Sequential edits to an antibody Fv against a HicB family antitoxin from Nitrospira

The target is a type II toxin-antitoxin system HicB family antitoxin from an unclassified Nitrospira: MNIMTLGNVQAQIVFDQDAELFRGEILGLTGSADCYGKTVDALKREFKKSLQIYLDECTRRAIAPYQ
The starting antibody Fv, heavy and light chains, each numbered sequentially from its first residue: VH: QVQLPESGPRLVKPSETLSLTCSVSGESISNEDYYWTWIRQHPGKGLEWIGNIDYEEFILYSPSLKTRLTISIDTSKNQFYLRLNSATAADTAVYYCARLEEEDEEDETRGFGTDVWGQGTTVTVSS VL: DIVMTQSPLSLPVTPGEPASISCRSSQSLLDSNGYNYLDWYLQKPGQSPQLLIYLATNRASGVPDRFSGSGSGTYFTLKISRVEAEDVGVYYCMQRRTFAYTFGQGTKVEIK

Co-folded model of the target and the binder:
């Protein structure tokens, strides 16, 4: 099982060879957030972006973001 | 010149933790272009990628080692680290740190691969 | 994991003659933009690996033009047009299309 992390936050990664696309499911969240990228570097950028969007939404709704 | 000397104990007892330091000199470890990488070479075998980390603590781990493996970075010391718990004889190897530049699809910037390697340090796991 | 298979594993060569090493991957390393995520390294005796070729065809800085890389998808070749004594060592291909990044077994090149 392929795992990437950003700081203390983990994501599970699957590579779809036919779509040439990494899919990351961010783990340990009270809700859900995903990220997609064609390369490892793109996946990193999308991970950061998706996590930030999720955290901003949690702040707006006064929801604890992590389990 | 960029250099990546590895340091740490050369002999580790079974079940103990293997710990290594890579000291980056000649450039800042906080460079967004690079991933700081650990690779090892077993006696009589080829090379095995262990994992990499960037300055923002984005980390990729080898799936085979992830349950025992911690990679970390200290940008204030310009260093990154490898910890491998519960060492066994199978972890005996030469350990290299290296600098990796990946392809960036957004910028169409070509990644140059692993262009700078440390000199390597031999770690033996033995009683 | 993508399995990288090199051939031959041992390559005795005569100085001045060409040499060729192949590398086969279990999955395609080619992306839709035409890049092949395949690098070549040389480890000379007693030294760390050094990058020779990145993205299948590009020579790294300082690498002599007698080294060339070719191939696409699942089959790649490193060629040395005229082998020199300093070219001895173990050659590795490596894929970085997806992680875990993986290396071939190595090809040992020796002067006979």
């Amino acid at each position: 099982m392929n795992i990437m992390t950003l700081g203390n936050v983990q994501a599970q990664i699957v590579f779809d060879q036919d779509a040439e696309l990494f899919r990351g499911e961010i783990l340990g969240l009270t809700g859900s957030a995903d990220c997609y990228g064609k390369t490892v570097d793109a996946l990193k950028r999308e991970f950061k972006k998706s996590l930030q969007i999720y955290l901003d939404e949690c702040t707006r709704r006064a929801i604890a973001p992590y389990q | 010149q960029v250099q990546l000397p590895e340091s740490g104990p050369r002999l580790v007892k079974p079940s103990e933790t293997l710990s290594l330091t890579c000291s980056v000199s000649g450039e800042s470890i906080s460079n967004e272009d690079y991933y700081w990488t650990w690779i090892r070479q077993h006696p009589g075998k080829g090379l095995e990628w262990i994992g990499n980390i960037d300055y923002e603590e984005f980390i990729l781990y080898s799936p085979s080692l992830k349950t025992r493996l911690t990679i970390s970075i200290d940008t204030s010391k310009n260093q990154f680290y490898l910890r491998l718990n519960s060492a066994t004889a199978a972890d005996t190897a030469v350990y290299y740190c290296a600098r990796l530049e990946e392809e960036d699809e957004e910028d169409e910037t070509r990644g140059f691969g692993t262009d700078v390697w440390g000199q390597g340090t031999t770690v033996t796991v033995s009683s | 994991d993508i399995v990288m298979t090199q051939s031959p594993l041992s390559l005795p060569v005569t100085p001045g003659e060409p040499a060729s090493i192949s590398c086969r991957s279990s999955q395609s390393l080619l992306d839709s933009n035409g890049y092949n995520y395949l690098d070549w390294y040389l480890q000379k005796p007693g030294q760390s690996p050094q990058l020779l070729i990145y993205l299948a065809t590009n020579r790294a800085s300082g690498v002599p033009d007698r080294f060339s890389g070719s191939g696409s998808g699942t089959y790649f070749t490193l060629k040395i047009s005229r082998v020199e004594a300093e070219d001895v060592g173990v050659y590795y291909c490596m894929q970085r299309r997806t992680f875990a990044y993986t290396f071939g077994q190595g090809t040992k090149v020796e002067i006979k």
Every structure and every effect described here is computed by models, and none has been checked by experiment.

The first mutant carries the edit F58E in CDR-H2 of the heavy chain. In the starting design, which serves as the first working design, F58 lies against the target's M4, on a strand, and K44 and F47, on a helix. The edit is predicted to destabilize the complex strongly, and the working design is kept. The model does not place E58 reliably, so no new contacts can be read. A likely reason is that a charged side chain is a poor substitute for an aromatic one beside M4 and F47, even with a lysine nearby.

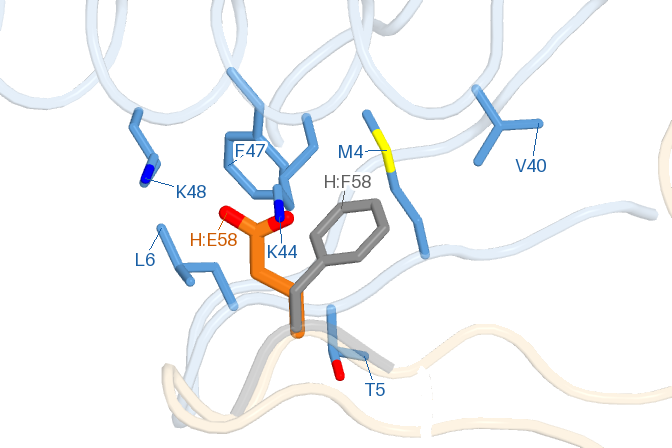
Close-up of heavy F58E laid onto the earlier design's pose, with the old side chain in gray, the new one in orange and target residues including M4, K44 and F47 in blue. In every panel, a dashed line is a polar contact in that particular model; only those that persist from model to model count as bonds in the text.

The second mutant changes the light chain, with the edit T98V in CDR-L3. T98 sits against two strand residues of the target, F15 and F22. The mutant is a better predicted binder than the working design and replaces it. V98 touches the same two phenylalanines, so the gain does not come from a new partner. Valine is less polar than threonine, which probably suits these aromatic neighbors better.

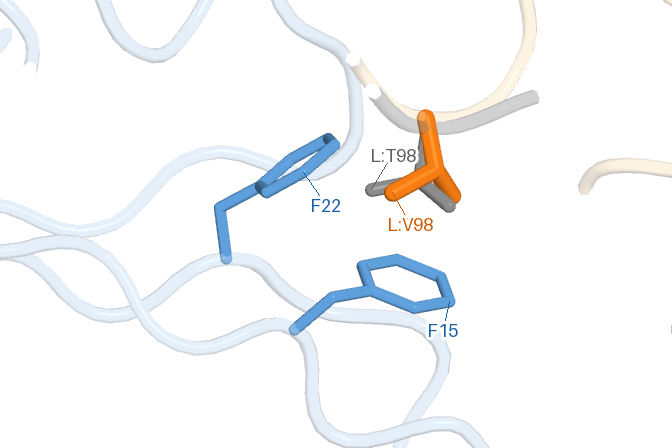
Close-up of light T98V beside the target's F15 and F22.

The next mutant returns to heavy position 58 with the edit F58W. The old residue, F58, again rests on the target's M4, K44 and F47. This edit is computed to be unfavorable, and the working design stays as it was. W58 keeps all three contacts and adds L6 and V40, yet elsewhere heavy E105 loses a salt bridge with the target's R45 and light Q27 loses its contact with Q17. The larger tryptophan may be harder to accommodate in this setting, but the local contacts alone do not explain the result.

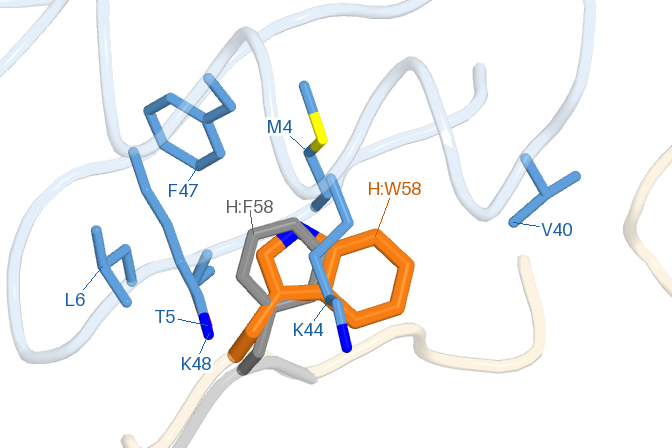
Close-up of heavy F58W with target residues including M4, L6, V40, K44 and F47.

In CDR-H3 of the heavy chain, the edit E102F replaces an acidic residue that forms salt bridges with the target's K44 and R45 but also lies close to D41, which has the same negative charge. The mutant is a poorer predicted binder, so the edit is dropped. F102 still rests on D41 and K44, and new salt bridges appear elsewhere, from heavy E56 to K44 and from light R97 to E20. Losing the charge pairing at position 102 probably costs more than easing the repulsion from D41 returns.

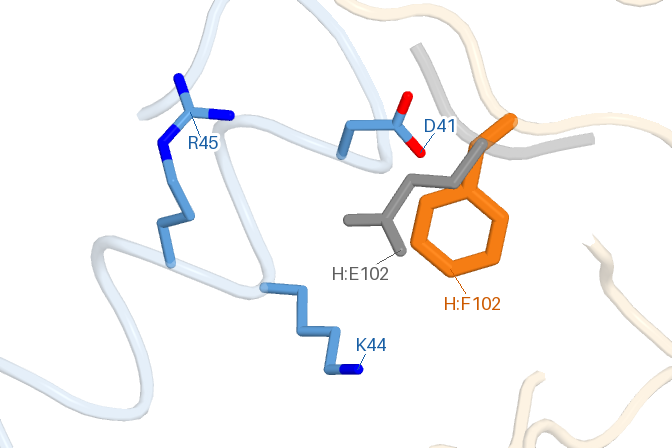
Close-up of heavy E102F near the target's D41, K44 and R45.

The edit L60V shortens a nonpolar side chain in CDR-H2 of the heavy chain, where L60 touches the target's M4. It is predicted to stabilize the complex, and the mutant becomes the working design. V60 now lies against I13 instead of M4. Around it, heavy D54 and E56 settle on K44, and E56 gains a salt bridge with that lysine, while heavy Y35 loses its packing against D41 and K44. The smaller side chain may allow a better fit here, though so many contacts shift together that the cause stays uncertain.

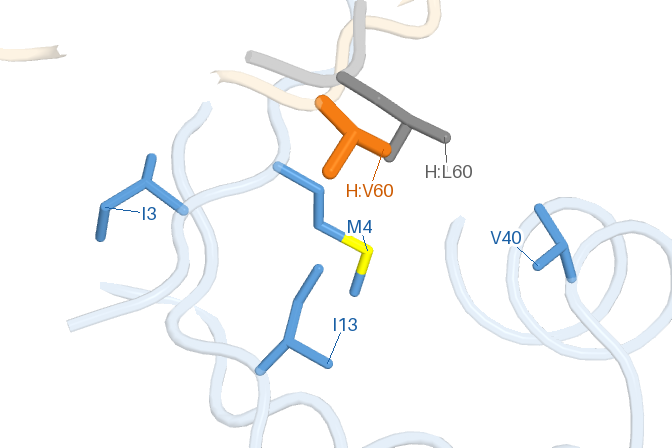
Close-up of heavy L60V with the target's I3, M4, I13 and V40.

With V60 in place, another mutant tests heavy position 58, this time with the edit F58L. F58 still covers the target's M4, K44 and F47. The edit is computed to be highly unfavorable and is not carried forward. No reliable placement of L58 emerges, so its contacts cannot be described. Leucine is nonpolar, like phenylalanine, but it has no aromatic ring, and that loss is the likely problem.

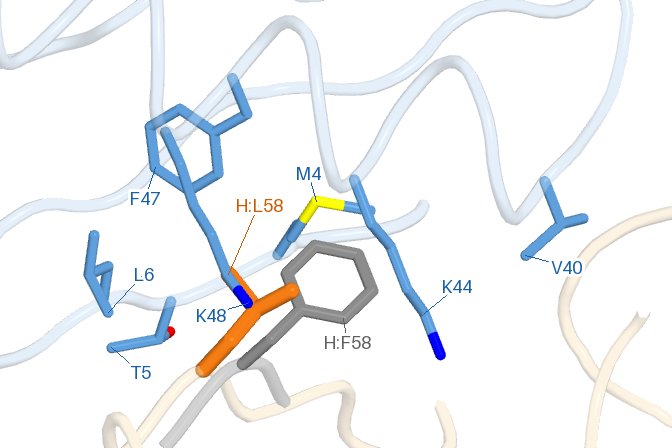
Close-up of heavy F58L with target residues including M4, K44 and F47.

In CDR-L3 of the light chain, the edit F99L replaces a residue that lies against the target's N2, I13, F22 and V40, while its backbone hydrogen bonds to N2. The mutant is a much poorer predicted binder than the working design, which is retained. L99 keeps the backbone hydrogen bond and the contacts with N2, F22 and V40, but not the one with I13. On the heavy chain, D54 and E56 lose their packing against K44, and E57 loses a backbone pairing with G7. Leucine probably fills this nonpolar site less completely than the larger, aromatic phenylalanine.

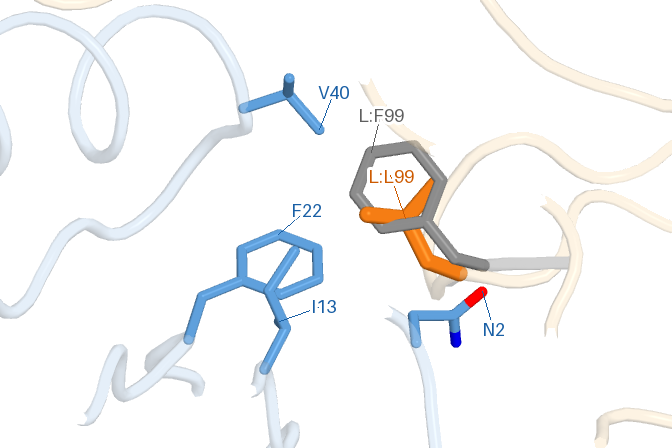
Close-up of light F99L with the target's N2, I13, F22 and V40.

The edit E105D, in CDR-H3 of the heavy chain, keeps the negative charge but shortens the side chain. E105 only grazes the target's K38 and T39, in a loop. The predicted binding is essentially unchanged, and the working design stands. D105 has no lasting contact with the target, while the backbone of light S28 gains a hydrogen bond to Q17. A residue that contributed so little contact probably had little to lose.

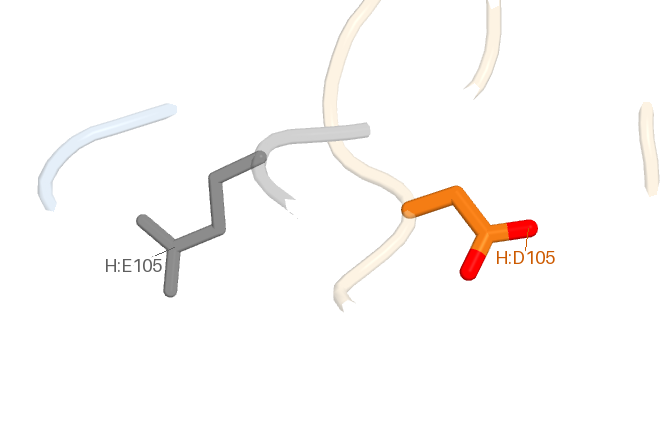
Close-up of heavy E105D, with the old binder laid onto the new pose and no target residue close enough to be drawn.

Two positions earlier in the same loop, the edit E103T exchanges an acidic side chain for a small, neutral, polar one. E103 sits at the edge of the interface, in slight contact with the target's T39 and D41. The edit is computed to be favorable, and T103 joins the working design. The new residue makes the same marginal contacts, so they do not account for the gain. Removing a negative charge near the acidic D41 is a plausible reason.

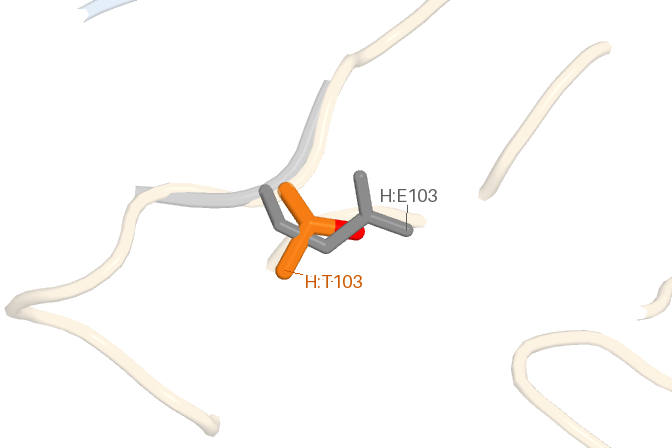
Close-up of heavy E103T, with no target residue close enough to be drawn.

Another mutant combines two edits, Y35F in CDR-H1 of the heavy chain + S32T in CDR-L1 of the light chain. Y35 hydrogen bonds to the target's D41. S32 hydrogen bonds to E20 through both its backbone and its side chain. Together the edits are predicted to destabilize the complex strongly, and neither is kept. F35 rests on V40 without the bond to D41, while T32 keeps the backbone bond to E20 but turns its side chain to K38. Heavy K66 also trades a hydrogen bond to the backbone of M1 for packing against I3. Lost polar contacts probably matter, but this mutant cannot show how the cost divides between the two edits.

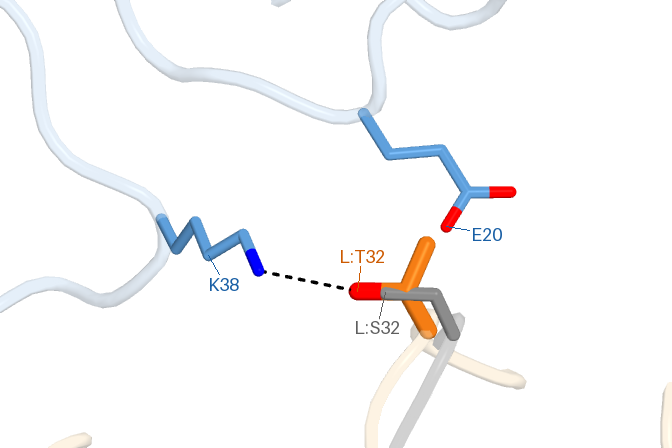
Close-up of light S32T, from the mutant that also carries heavy Y35F, with the target's E20 and K38.

Heavy position 58 is edited again, now as F58I. The phenylalanine it replaces touches the target's M4, K44 and F47, as before. The mutant is a far poorer predicted binder, and F58 remains. I58 is placed against all three of those residues and also L6 and K48, so the number of partners does not explain the loss. Some contacts do disappear elsewhere, including the link between heavy E56 and K44 and the backbone pairing of heavy E57 with G7. The absence of an aromatic ring is again the likeliest reason.

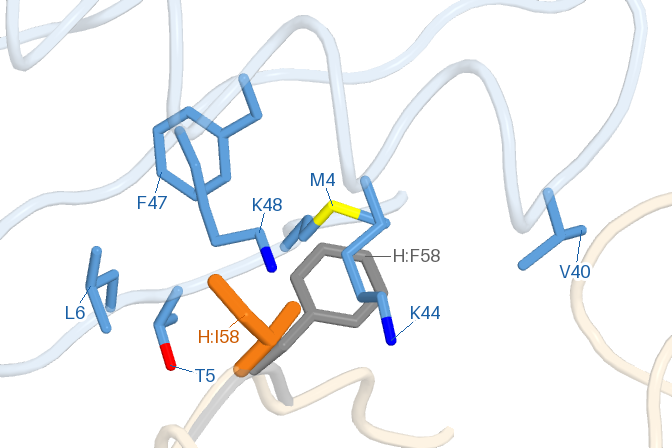
Close-up of heavy F58I with target residues including M4, L6, K44, F47 and K48.

In CDR-L1 of the light chain, the edit D31E lengthens an acidic side chain without changing its charge. D31 has only a light contact with the target's E20, itself acidic. This edit is computed to be highly unfavorable, and the working design does not change. E31 now holds its negative charge close to that of E20, and heavy K66 loses its hydrogen bond to the backbone of M1. Repulsion between the two acids is the probable cause.

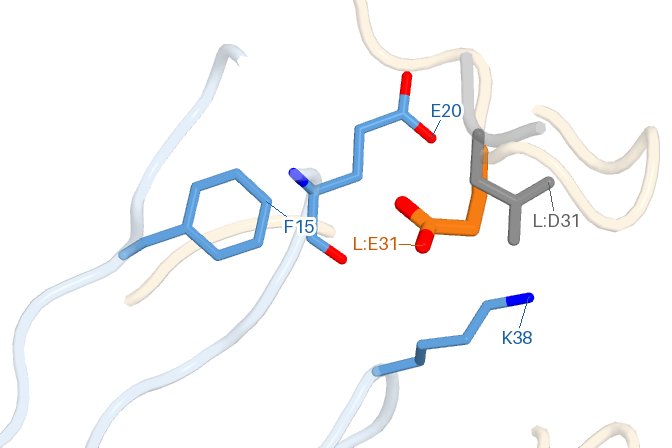
Close-up of light D31E with the target's F15, E20 and K38.

Heavy position 35 is then tested with the edit Y35V. In the working design, Y35 hydrogen bonds to the target's D41. The mutant is predicted to destabilize the complex by a large margin, and Y35 is retained. The model gives no dependable position for V35. Valine has neither the hydroxyl nor the ring of tyrosine, so it cannot replace that hydrogen bond.

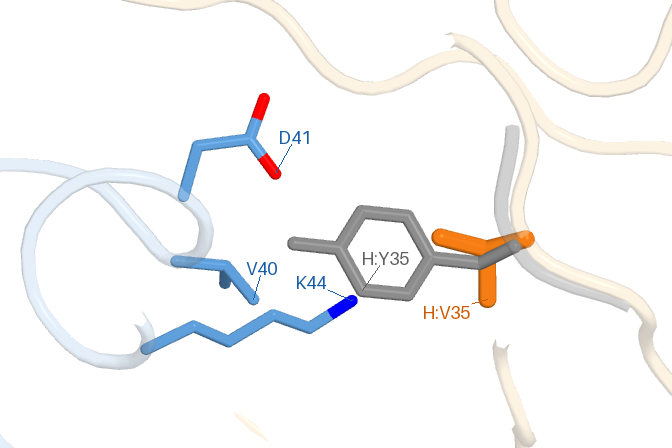
Close-up of heavy Y35V with the target's V40, D41 and K44.

The edit I59V, in CDR-H2 of the heavy chain, removes one carbon from a side chain whose neighbor in the complex is the target's T5. The recorded contact of I59 is a pairing between its backbone and that of T5. The mutant is predicted to bind about as well as the working design, which is kept. V59 preserves the backbone pairing, and light Q27 comes to rest on Q17. Since the contact runs through the backbone, such a small change in the side chain would be expected to matter little.

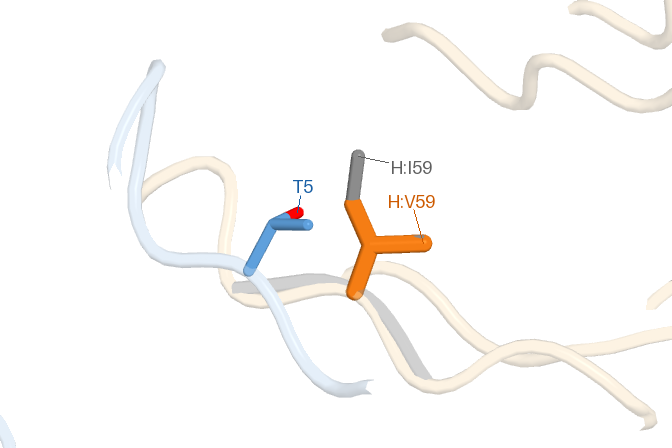
Close-up of heavy I59V beside the target's T5.

The next mutant carries Y35F alone, without an edit on the light chain. Y35 again supplies the hydrogen bond to the target's D41. The edit is a much poorer predicted choice than tyrosine, and the working design is unchanged. F35 rests on V40 but cannot form the bond to D41. Heavy K66 and light Q27 also lose hydrogen bonds, to the backbone of M1 and to Q17. Because phenylalanine keeps the ring, the missing hydroxyl is the likely cause. The edit is damaging by itself, which leaves the effect of S32T in the earlier pair unknown.

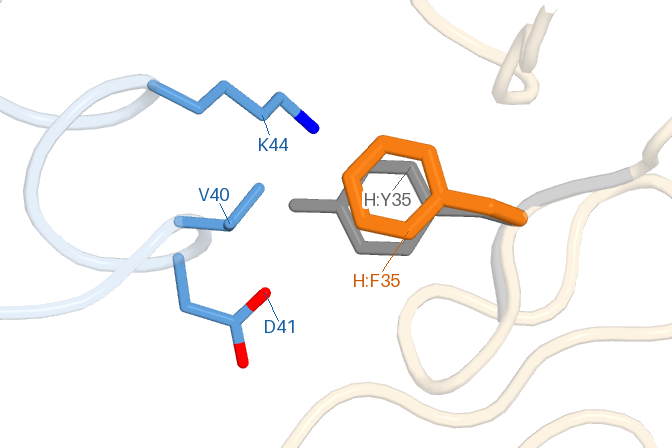
Close-up of heavy Y35F with the target's V40, D41 and K44.

In CDR-H2 of the heavy chain, the edit E56L replaces an acidic residue with a nonpolar one. E56 forms salt bridges with the target's K44 and K48 and also lies against K44. The mutant is predicted to destabilize the complex strongly, so E56 stays. L56 makes only slight contact with L6 and K48. Heavy Y35 gains a hydrogen bond to K44, which evidently does not compensate. Leucine can offer these lysines neither a charge nor a hydrogen bond, and that probably explains the loss.

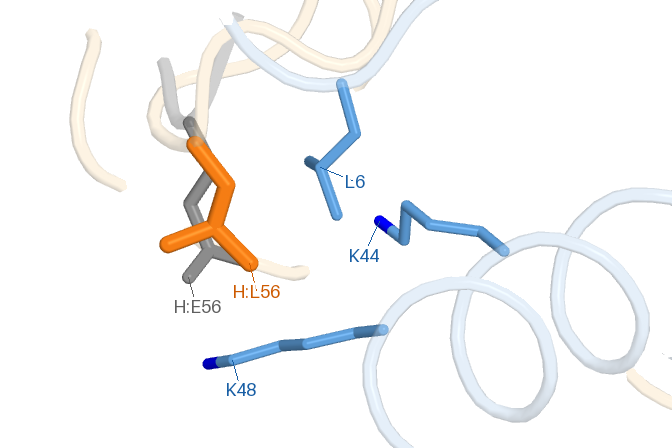
Close-up of heavy E56L with the target's L6, K44 and K48.

The same position is then given a small polar residue by the edit E56S. As before, the glutamate being replaced bridges the target's K44 and K48. This time the computed effect is neutral, and the working design keeps its glutamate. S56 forms a hydrogen bond to K48, and heavy Y35 gains one to K44, while heavy D54 loses its packing against K44. Retaining a polar partner for the lysines may be enough to make up for the lost salt bridges.

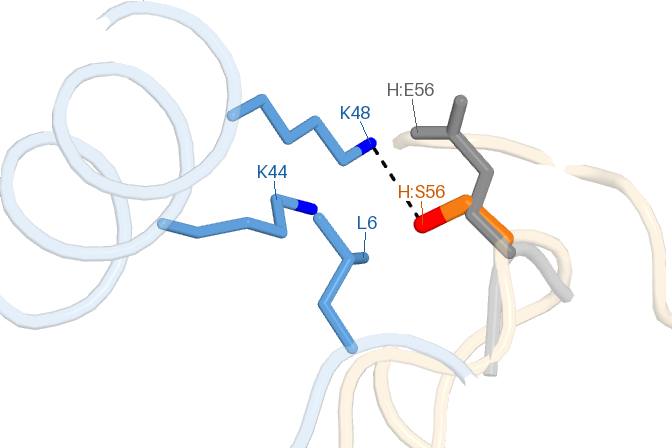
Close-up of heavy E56S with the target's L6, K44 and K48.

A further mutant joins two heavy-chain edits, F58W in CDR-H2 + D104L in CDR-H3. F58 lies against the target's M4, K44 and F47, while D104 sits close to D41, an acid facing an acid. The pair is predicted to stabilize the complex, and both edits enter the working design. W58 keeps the earlier contacts and adds L6, V40 and L43. L104 has no lasting contact, heavy T103 gains a hydrogen bond to D41, and heavy E57 loses its backbone pairing with G7. Broader nonpolar contact and less repulsion near D41 may both help. F58W alone was unfavorable in an earlier working design, but D104L was never tested alone, so the gain belongs to the combination.

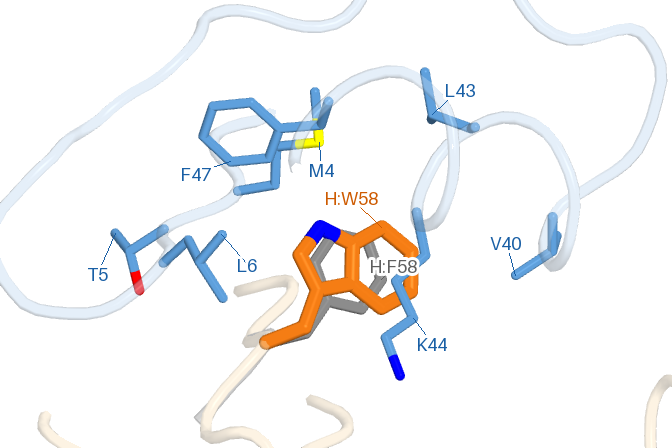
Close-up of heavy F58W, from the mutant that also carries heavy D104L, with target residues including M4, L6, V40, L43, K44 and F47.

This last mutant is the best design overall, and it is a much better predicted binder than the starting antibody. It carries heavy F58W, L60V, E103T and D104L, and light T98V: VH: QVQLPESGPRLVKPSETLSLTCSVSGESISNEDYYWTWIRQHPGKGLEWIGNIDYEEWIVYSPSLKTRLTISIDTSKNQFYLRLNSATAADTAVYYCARLEETLEEDETRGFGTDVWGQGTTVTVSS VL: DIVMTQSPLSLPVTPGEPASISCRSSQSLLDSNGYNYLDWYLQKPGQSPQLLIYLATNRASGVPDRFSGSGSGTYFTLKISRVEAEDVGVYYCMQRRVFAYTFGQGTKVEIK

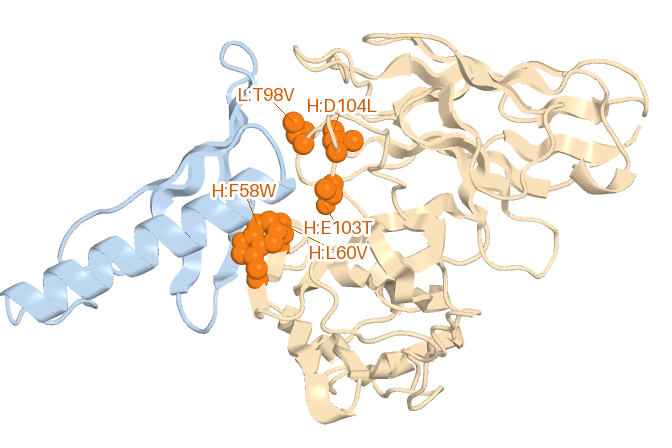
The whole final complex, with the target in pale blue, the binder in pale orange and the side chains that differ from the start shown as orange spheres.

Taken together, the predictions favor a binder that meets this target with a few well-matched patches. Heavy position 58 needs a large aromatic side chain over M4, K44 and F47. Glutamate, leucine and isoleucine all cost heavily there, and tryptophan is favored only together with D104L. Light position 99 favors phenylalanine against N2, I13, F22 and V40, and light 98 favors valine over threonine beside F15. At heavy 60, valine is preferred to leucine, for reasons that remain unclear.

The polar contacts are just as selective. Heavy Y35 should keep its hydroxyl for D41, since both phenylalanine and valine are strongly unfavorable. Heavy 56 should stay polar opposite K44 and K48; glutamate and serine are predicted to perform alike, while leucine fails. Heavy E102 is better left as glutamate than changed to phenylalanine. Heavy I59 and E105 tolerate the small changes tried.

Negative charge needs care near the target's own acids. Lengthening light D31 toward E20 is predicted to be costly, and replacing heavy E103 near D41 is predicted to help. Replacing D104 may help too, although it was tested only alongside F58W. The final model also shows heavy D54 bridging K44 and light R97 bridging E20, which fits the same pattern of opposite charges, but neither residue was varied, so their importance remains open.